# A nanobody against the sulfurtransferase subunit TusB

The target was sulfurtransferase complex subunit TusB from a Candidatus Bathyarchaeota archaeon, possibly a single domain of it: MKYLLIVSRILNGDFSKLILKLINECELKIYLVGDGVYNIKMVRIPFFTACRNDLEMRGVKADGLSSEEFYDRLVWDLMEWCDKVVFI

The starting binder was a 118-residue nanobody (VHH): QVQLVESGGGLVQPGGSLRLSCAASGFTFSRGDFNWYRQVPGQGLEWVTSIKADGSTEYADSVKGRFTVSRDNPKSTVSLQMNSLKPEDTGVYYCMAITDRDPTVAHWGQGTQVTVSS

Modelled complex:
Amino acid sequence: MKYLLIVSRILNGDFSKLILKLINECELKIYLVGDGVYNIKMVRIPFFTACRNDLEMRGVKADGLSSEEFYDRLVWDLMEWCDKVVFI
Amino acid sequence: QVQLVESGGGLVQPGGSLRLSCAASGFTFSRGDFNWYRQVPGQGLEWVTSIKADGSTEYADSVKGRFTVSRDNPKSTVSLQMNSLKPEDTGVYYCMAITDRDPTVAHWGQGTQVTVSS
């Protein structure tokens, strides 16, 4: 099962619990939007897709996509890749 | 299909050593980035170490000097040598891979239990 997570807030312990529930049963993609990009540093996420504008506005150093590339990938993953989407 | 299988966990006394292995299949191993995570009882998932495709490594402060991650590309295995084990190292250890083909997807193993107890 393919899960798409769209994260717009800081997850603290919630991220760990969610990953532990999904770890053996699915493929996982994570999109970080807005304040969700702070999770990169707080929980050391090694895999994600993030918008460069959101990263720069918040001083978070990581690789990000332009807004155009970000939304193109997000729409494709929503329409073609995922079986389920979770907004957080 | 990508598969990761961890092994080598067990019960060990404080100060002891264990070597964990992660057997990987279903992708080009030499292009994969690998991570070890652990789930400590009563706590969330904690990053332990990374080894990238280029061989570079990184360690959490709590394990530096005690743990060594390595990869054997011909055998498609990643290993975690854990020395000077402490009760705080108790947990389920997970291997995670990010492949070059789709670097936005994490693939996880099922985990192996490590228990450090006298």

Residues are numbered sequentially along each chain, without an antibody numbering scheme. All structures and outcomes here were computed rather than measured, and real binding may differ.

## The site

The site combined a helical face of the target (S16 to I23), a strand (E27 to K29) and a loop (R44 to F47). The nanobody's framework covered the helix: Q39, L45, Y94 and W108 lay against the target's I19, L20 and I23. Framework Y37 and W47 met the target loop, and E58 in CDR2 formed a salt bridge with the target's R44.

CDR3 spanned loop and strand. Its M96 and I98 rested on the target's P46 and F47, D102 paired with the target's K29, and the backbone of A106 hydrogen-bonded to that of the target's L28.

Each variant was built on the best design so far, called the incumbent, and compared with it. All mutations were in the binder.

## CDR3 and the target's P46–F47 loop

The first variant carried I98→M + T104→S and was predicted to outperform the starting design in binding TusB. M98 covered the target's P46 and F47, as isoleucine had. S104, like threonine, only grazed the target's L28, K29, F47 and T49, and a faint contact with the target's R73 disappeared. Flexible, unbranched methionine may settle more easily against the two rings, but the contacts hardly changed and neither mutation was tested alone. Both were carried forward.

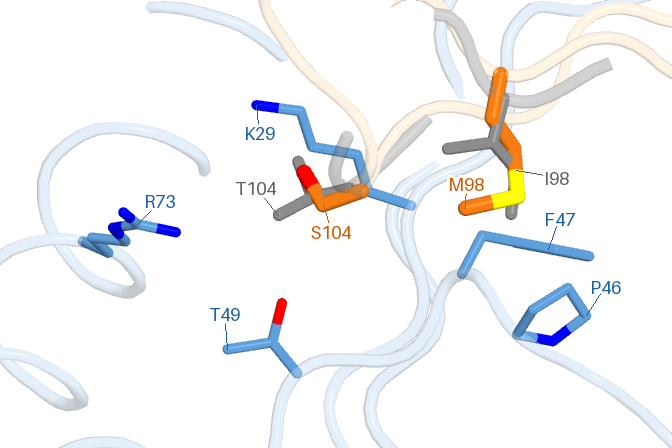
I98→M + T104→S near the target's K29, P46, F47 and T49, with old side chains in gray, new ones in orange and target residues in blue. Each close-up shows one of several predicted models, with close polar atoms joined by dashes; the text follows the consensus of the predictions, so the two can differ.

The M96→I + M98→K variant was, by prediction, a worse binder than the incumbent. Both methionines had lain on the target's P46 and F47, and without them the nanobody could not be placed reliably. Lysine brings a charge to a nonpolar patch, while isoleucine is shorter than methionine and branches near the backbone. Either could have spoiled the fit, and the pair was dropped.

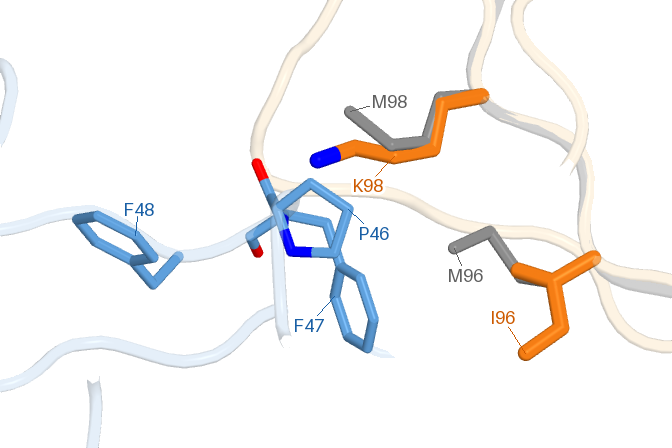
M96→I + M98→K, overlaid on the earlier design's pose, beside the target's P46, F47 and F48.

With S104→G + A106→E, predicted engagement of the target waned sharply. A106 had held the backbone of the target's L28 and packed against its F47, whereas S104 had been peripheral. The variant's binding position was uncertain. A long, charged glutamate may be hard to accommodate beside the aromatic ring, and glycine may have loosened CDR3. The incumbent stayed.

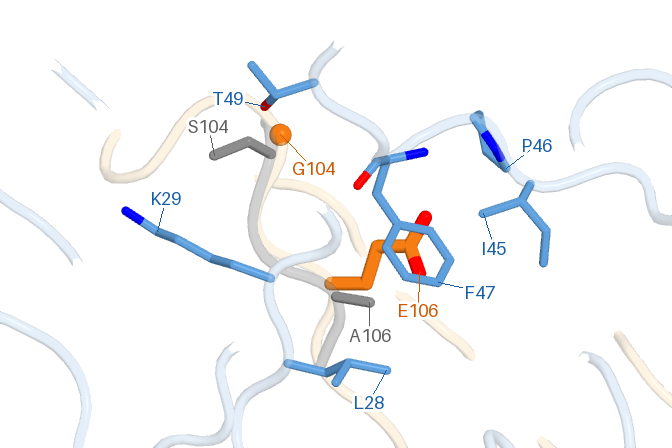
S104→G + A106→E, overlaid on the earlier design's pose, near the target's L28, K29, P46 and F47.

Next came N35→D + S104→R, which was expected to underperform the incumbent. N35, in CDR1, had only brushed the target's P46, and S104 had sat lightly near the target's K29 and F47. No dependable model of the complex emerged. An acid beside the nonpolar loop or a large cation near the target's lysine could each be costly, though the pair did not show which mattered. Neither was kept.

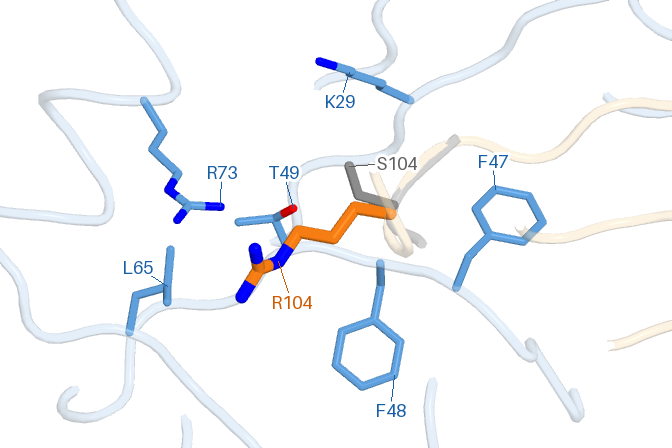
S104→R with the target's K29, F47, T49 and R73.

## Around the target's K29 and R44

In the model, the V105→I variant was about as good a binder as the incumbent. This CDR3 valine had packed against the target's E27 and K29, while isoleucine packed against K29 alone. The extra carbon apparently offered no net benefit on this charged stretch of strand, so valine remained.

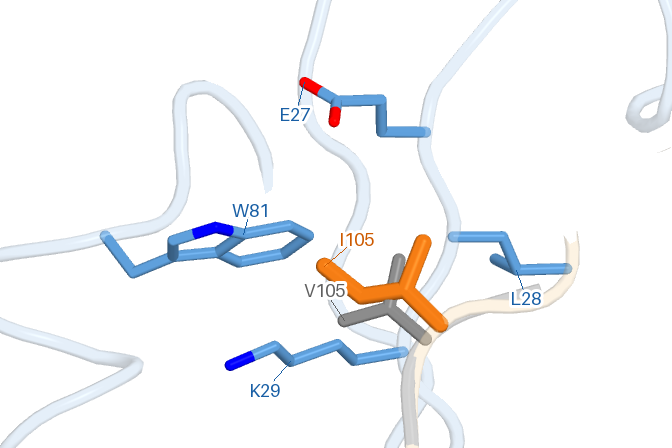
V105→I beside the target's E27, L28, K29 and W81.

After E58→L + S104→T, modelled engagement weakened. Leucine could not reproduce the salt bridge from E58 to the target's R44, and threonine restored the starting residue at a lightly contacting position. The resulting pose was too uncertain to interpret. Losing the charge pair is a plausible cause, but undoing part of the first improvement may also have contributed. The variant was set aside.

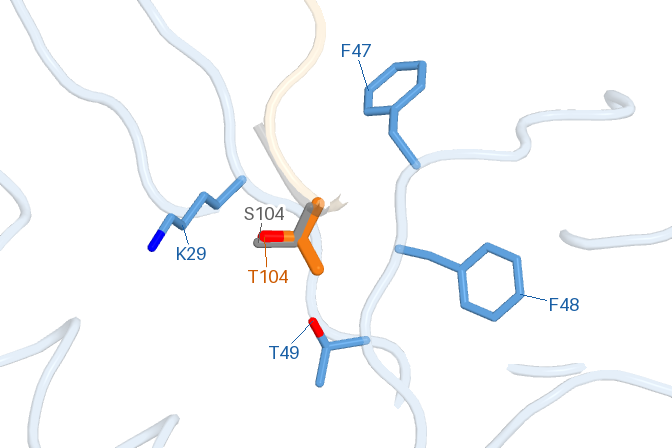
S104→T near the target's K29, F47, F48 and T49.

The binder carrying S50→G + D102→S was predicted to fall far short of the incumbent. S50, in CDR2, had made only glancing contact with the target's R44, while D102 had formed the salt bridge with the target's K29. The model no longer settled on an arrangement. Serine is short and neutral, so it could not replace that bridge, and glycine may have made CDR2 less stable. Both were discarded.

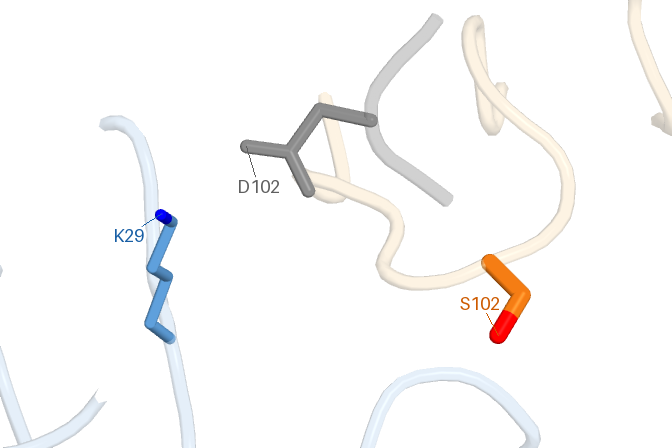
D102→S, overlaid on the earlier design's pose, opposite the target's K29.

The D102→Q + V105→L variant was computed to bind about as well as the incumbent. The salt bridge disappeared, leaving Q102 just within reach of the target's K29. Meanwhile, L105 kept valine's contacts with the target's E27 and K29 and extended to its L28 and W81. Broader packing may have offset the lost charge pair, or glutamine may simply have been tolerated. The bridge was therefore dispensable in at least this setting, but the tie left the incumbent in place.

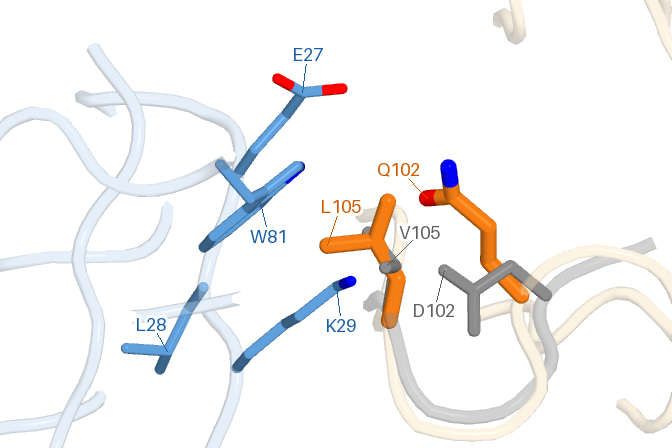
D102→Q + V105→L against the target's E27, L28, K29 and W81.

With D102→N alone, predicted engagement dropped steeply. Asparagine keeps nearly the shape of aspartate but lacks the charge that paired with the target's K29, and the complex could not be modelled with confidence. This suggests that the charge mattered when nothing compensated for it. The preceding variant, also neutral here, had both a longer amide and leucine at 105. D102 was retained.

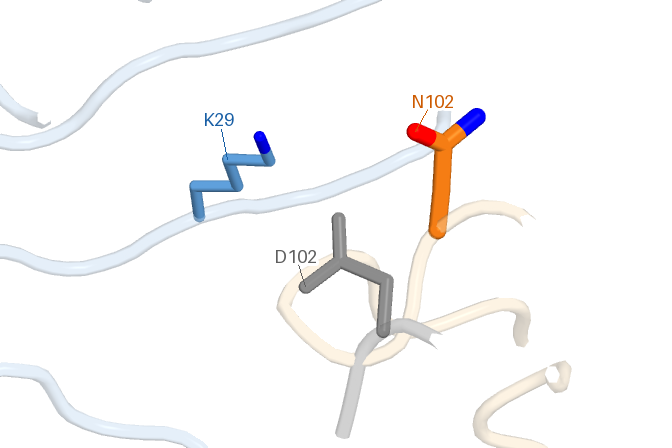
D102→N facing the target's K29.

The P103→L variant was expected to underperform the incumbent by a wide margin. This CDR3 proline had scarcely met the target's F47, so its contacts do not explain why the variant lacked a clear binding mode. Proline restricts the backbone, and it may have held CDR3 in a shape that presented its neighbours to the target. It stayed.

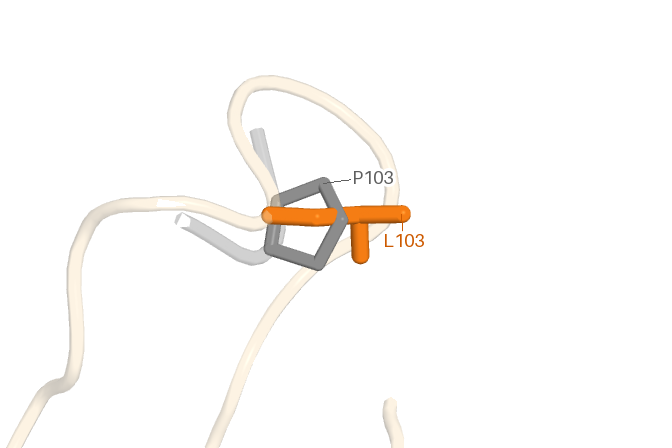
P103→L, with no target residue close enough to be drawn.

The D102→E + V105→W variant was predicted to be a much worse binder than the incumbent. The original residues had supplied the bridge to the target's K29 and packing on its E27 and K29, and the new pair gave no trustworthy placement. Glutamate preserves the charge but holds it farther out, while tryptophan is much bulkier than the isoleucine and leucine tolerated earlier. Altered reach or crowding could be responsible. Neither mutation went forward.

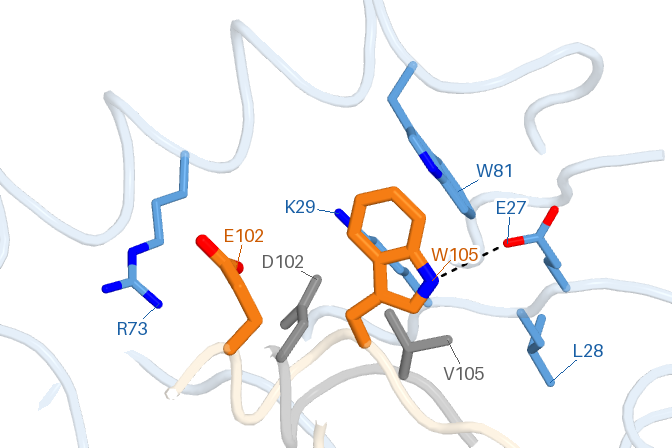
D102→E + V105→W among the target's E27, K29, R73 and W81.

With E58→I + S104→Y, computed engagement fell markedly. Once again, a nonpolar residue replaced the partner of the target's R44, this time alongside a large ring where serine had skimmed the target's K29, F47 and T49. The binder's orientation was unresolved. Both variants lacking E58 had also changed position 104, so the two effects could not be separated. The incumbent was unchanged.

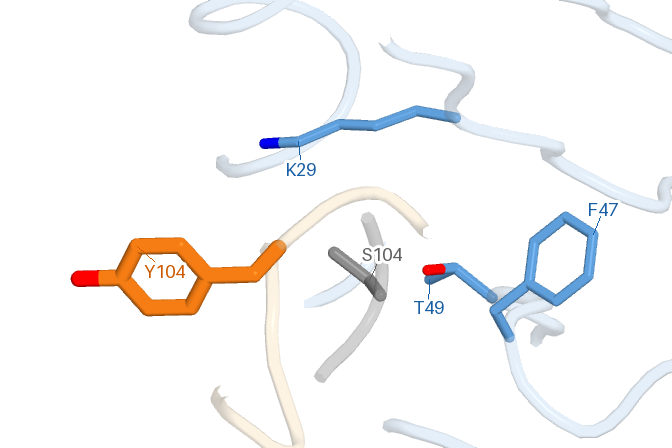
S104→Y, overlaid on the earlier design's pose, near the target's K29, F47 and T49.

## CDR3 along the target's E27–K29 strand

The binder carrying P103→N + A106→W was predicted to underperform the incumbent. It gave up the proline near the target's F47 and put the largest side chain where alanine had fitted beside the target's L28 and F47. Its contacts could not be assigned reliably. A looser loop, a clash or both might account for the result, and the pair was dropped.

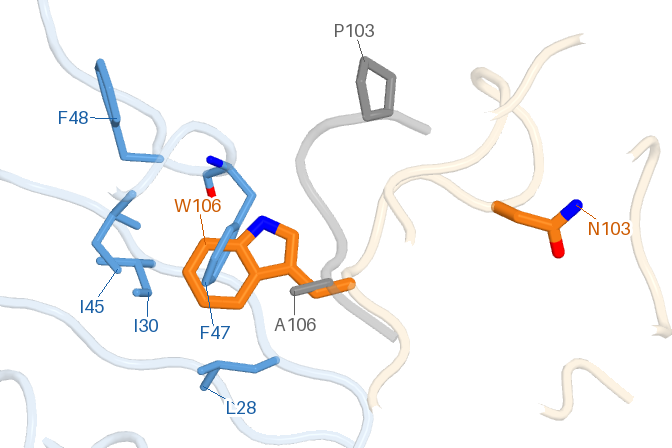
P103→N + A106→W, overlaid on the earlier design's pose, near the target's L28, I30, I45 and F47.

The A106→S variant was, by prediction, a far better binder than the incumbent. Serine preserved the backbone hydrogen bond with the target's L28 and the packing on its F47, and added a hydrogen bond to the L28 backbone. The binder's neighbouring V105 also gained contact with the target's W81. A hydroxyl seems to have been small enough to fit while satisfying a polar group on the strand's edge. Because the mutation came alone, the gain could be credited to it, and this variant became the incumbent.

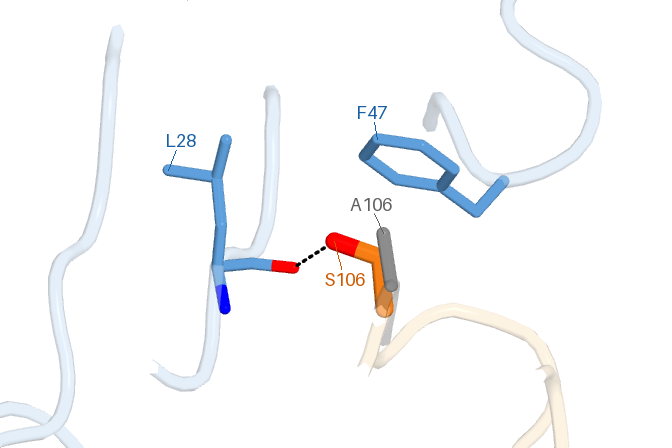
A106→S beside the target's L28 and F47.

With R101→E + V105→N, predicted engagement intensified. Position 101 in CDR3 made no lasting target contact as either arginine or glutamate. At 105, valine had been packing on the target's K29 and W81. Asparagine kept K29, gave up W81 and hydrogen-bonded to the target's E27. An amide plausibly suits this charged surface, where larger hydrocarbons had brought no gain, though the charge reversal at 101 could also have acted at a distance. Both mutations were carried forward.

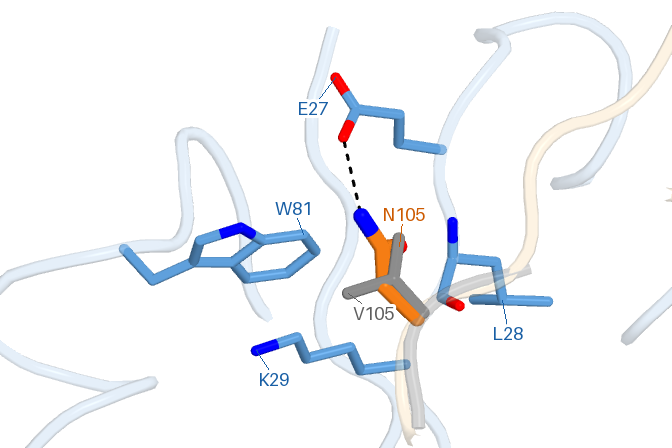
V105→N beside the target's E27, L28, K29 and W81.

The S106→P variant was expected to bind far less well than the incumbent. Serine had hydrogen-bonded to the target's L28 and packed on its F47, and with proline no convincing pose was found. Proline has neither a hydroxyl nor a backbone NH, and its ring constrains the chain, so it probably disrupted the pairing with the target strand. Serine was kept.

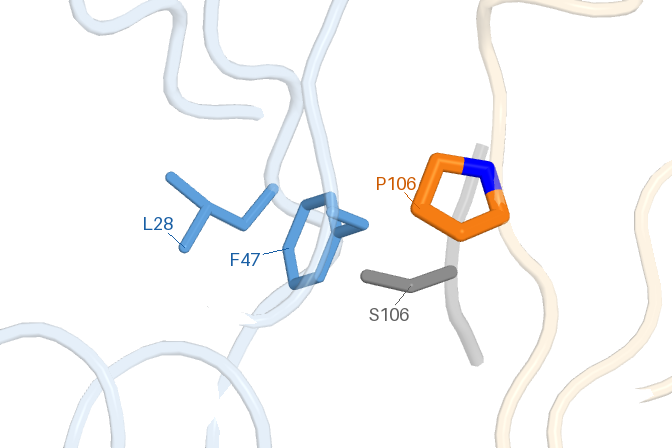
S106→P beside the target's L28 and F47.

## The interface as a whole

The best design carried I98→M + R101→E + T104→S + V105→N + A106→S, all in CDR3. It had a confidently modelled interface and was predicted to bind far better than the starting nanobody.

Its sequence was: QVQLVESGGGLVQPGGSLRLSCAASGFTFSRGDFNWYRQVPGQGLEWVTSIKADGSTEYADSVKGRFTVSRDNPKSTVSLQMNSLKPEDTGVYYCMAMTDEDPSNSHWGQGTQVTVSS

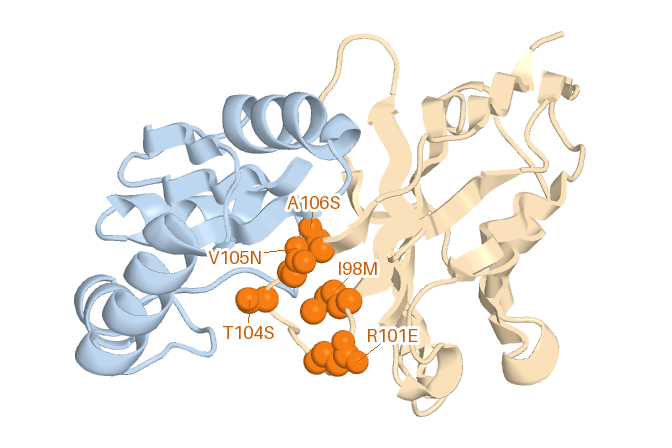
The whole final complex, with the target in pale blue, the binder in pale orange and the side chains that differ from the start as orange spheres.

The predictions favor a binder that follows the target's strand with small polar side chains. The clearest case is serine at binder position 106, bonded to the backbone of the target's L28. Asparagine at 105 suits the target's E27, although it was tested only together with E101. The target's P46 and F47 appear to want nonpolar cover, supplied by the binder's M96 and M98.

They also favor keeping the binder's D102 opposite the target's K29 and, less certainly, E58 opposite its R44, with P103 and a small S104 in the CDR3 loop. The binder's Y37, Q39, L45, W47, Y94, H107 and W108 formed the rest of the interface, but were never varied.

The clearest changes to avoid in the binder are proline at 106, leucine at 103 and asparagine at 102, each unfavorable alone. Paired mutations give weaker warnings against charge at 35 or 98 and against very large side chains at 104 through 106.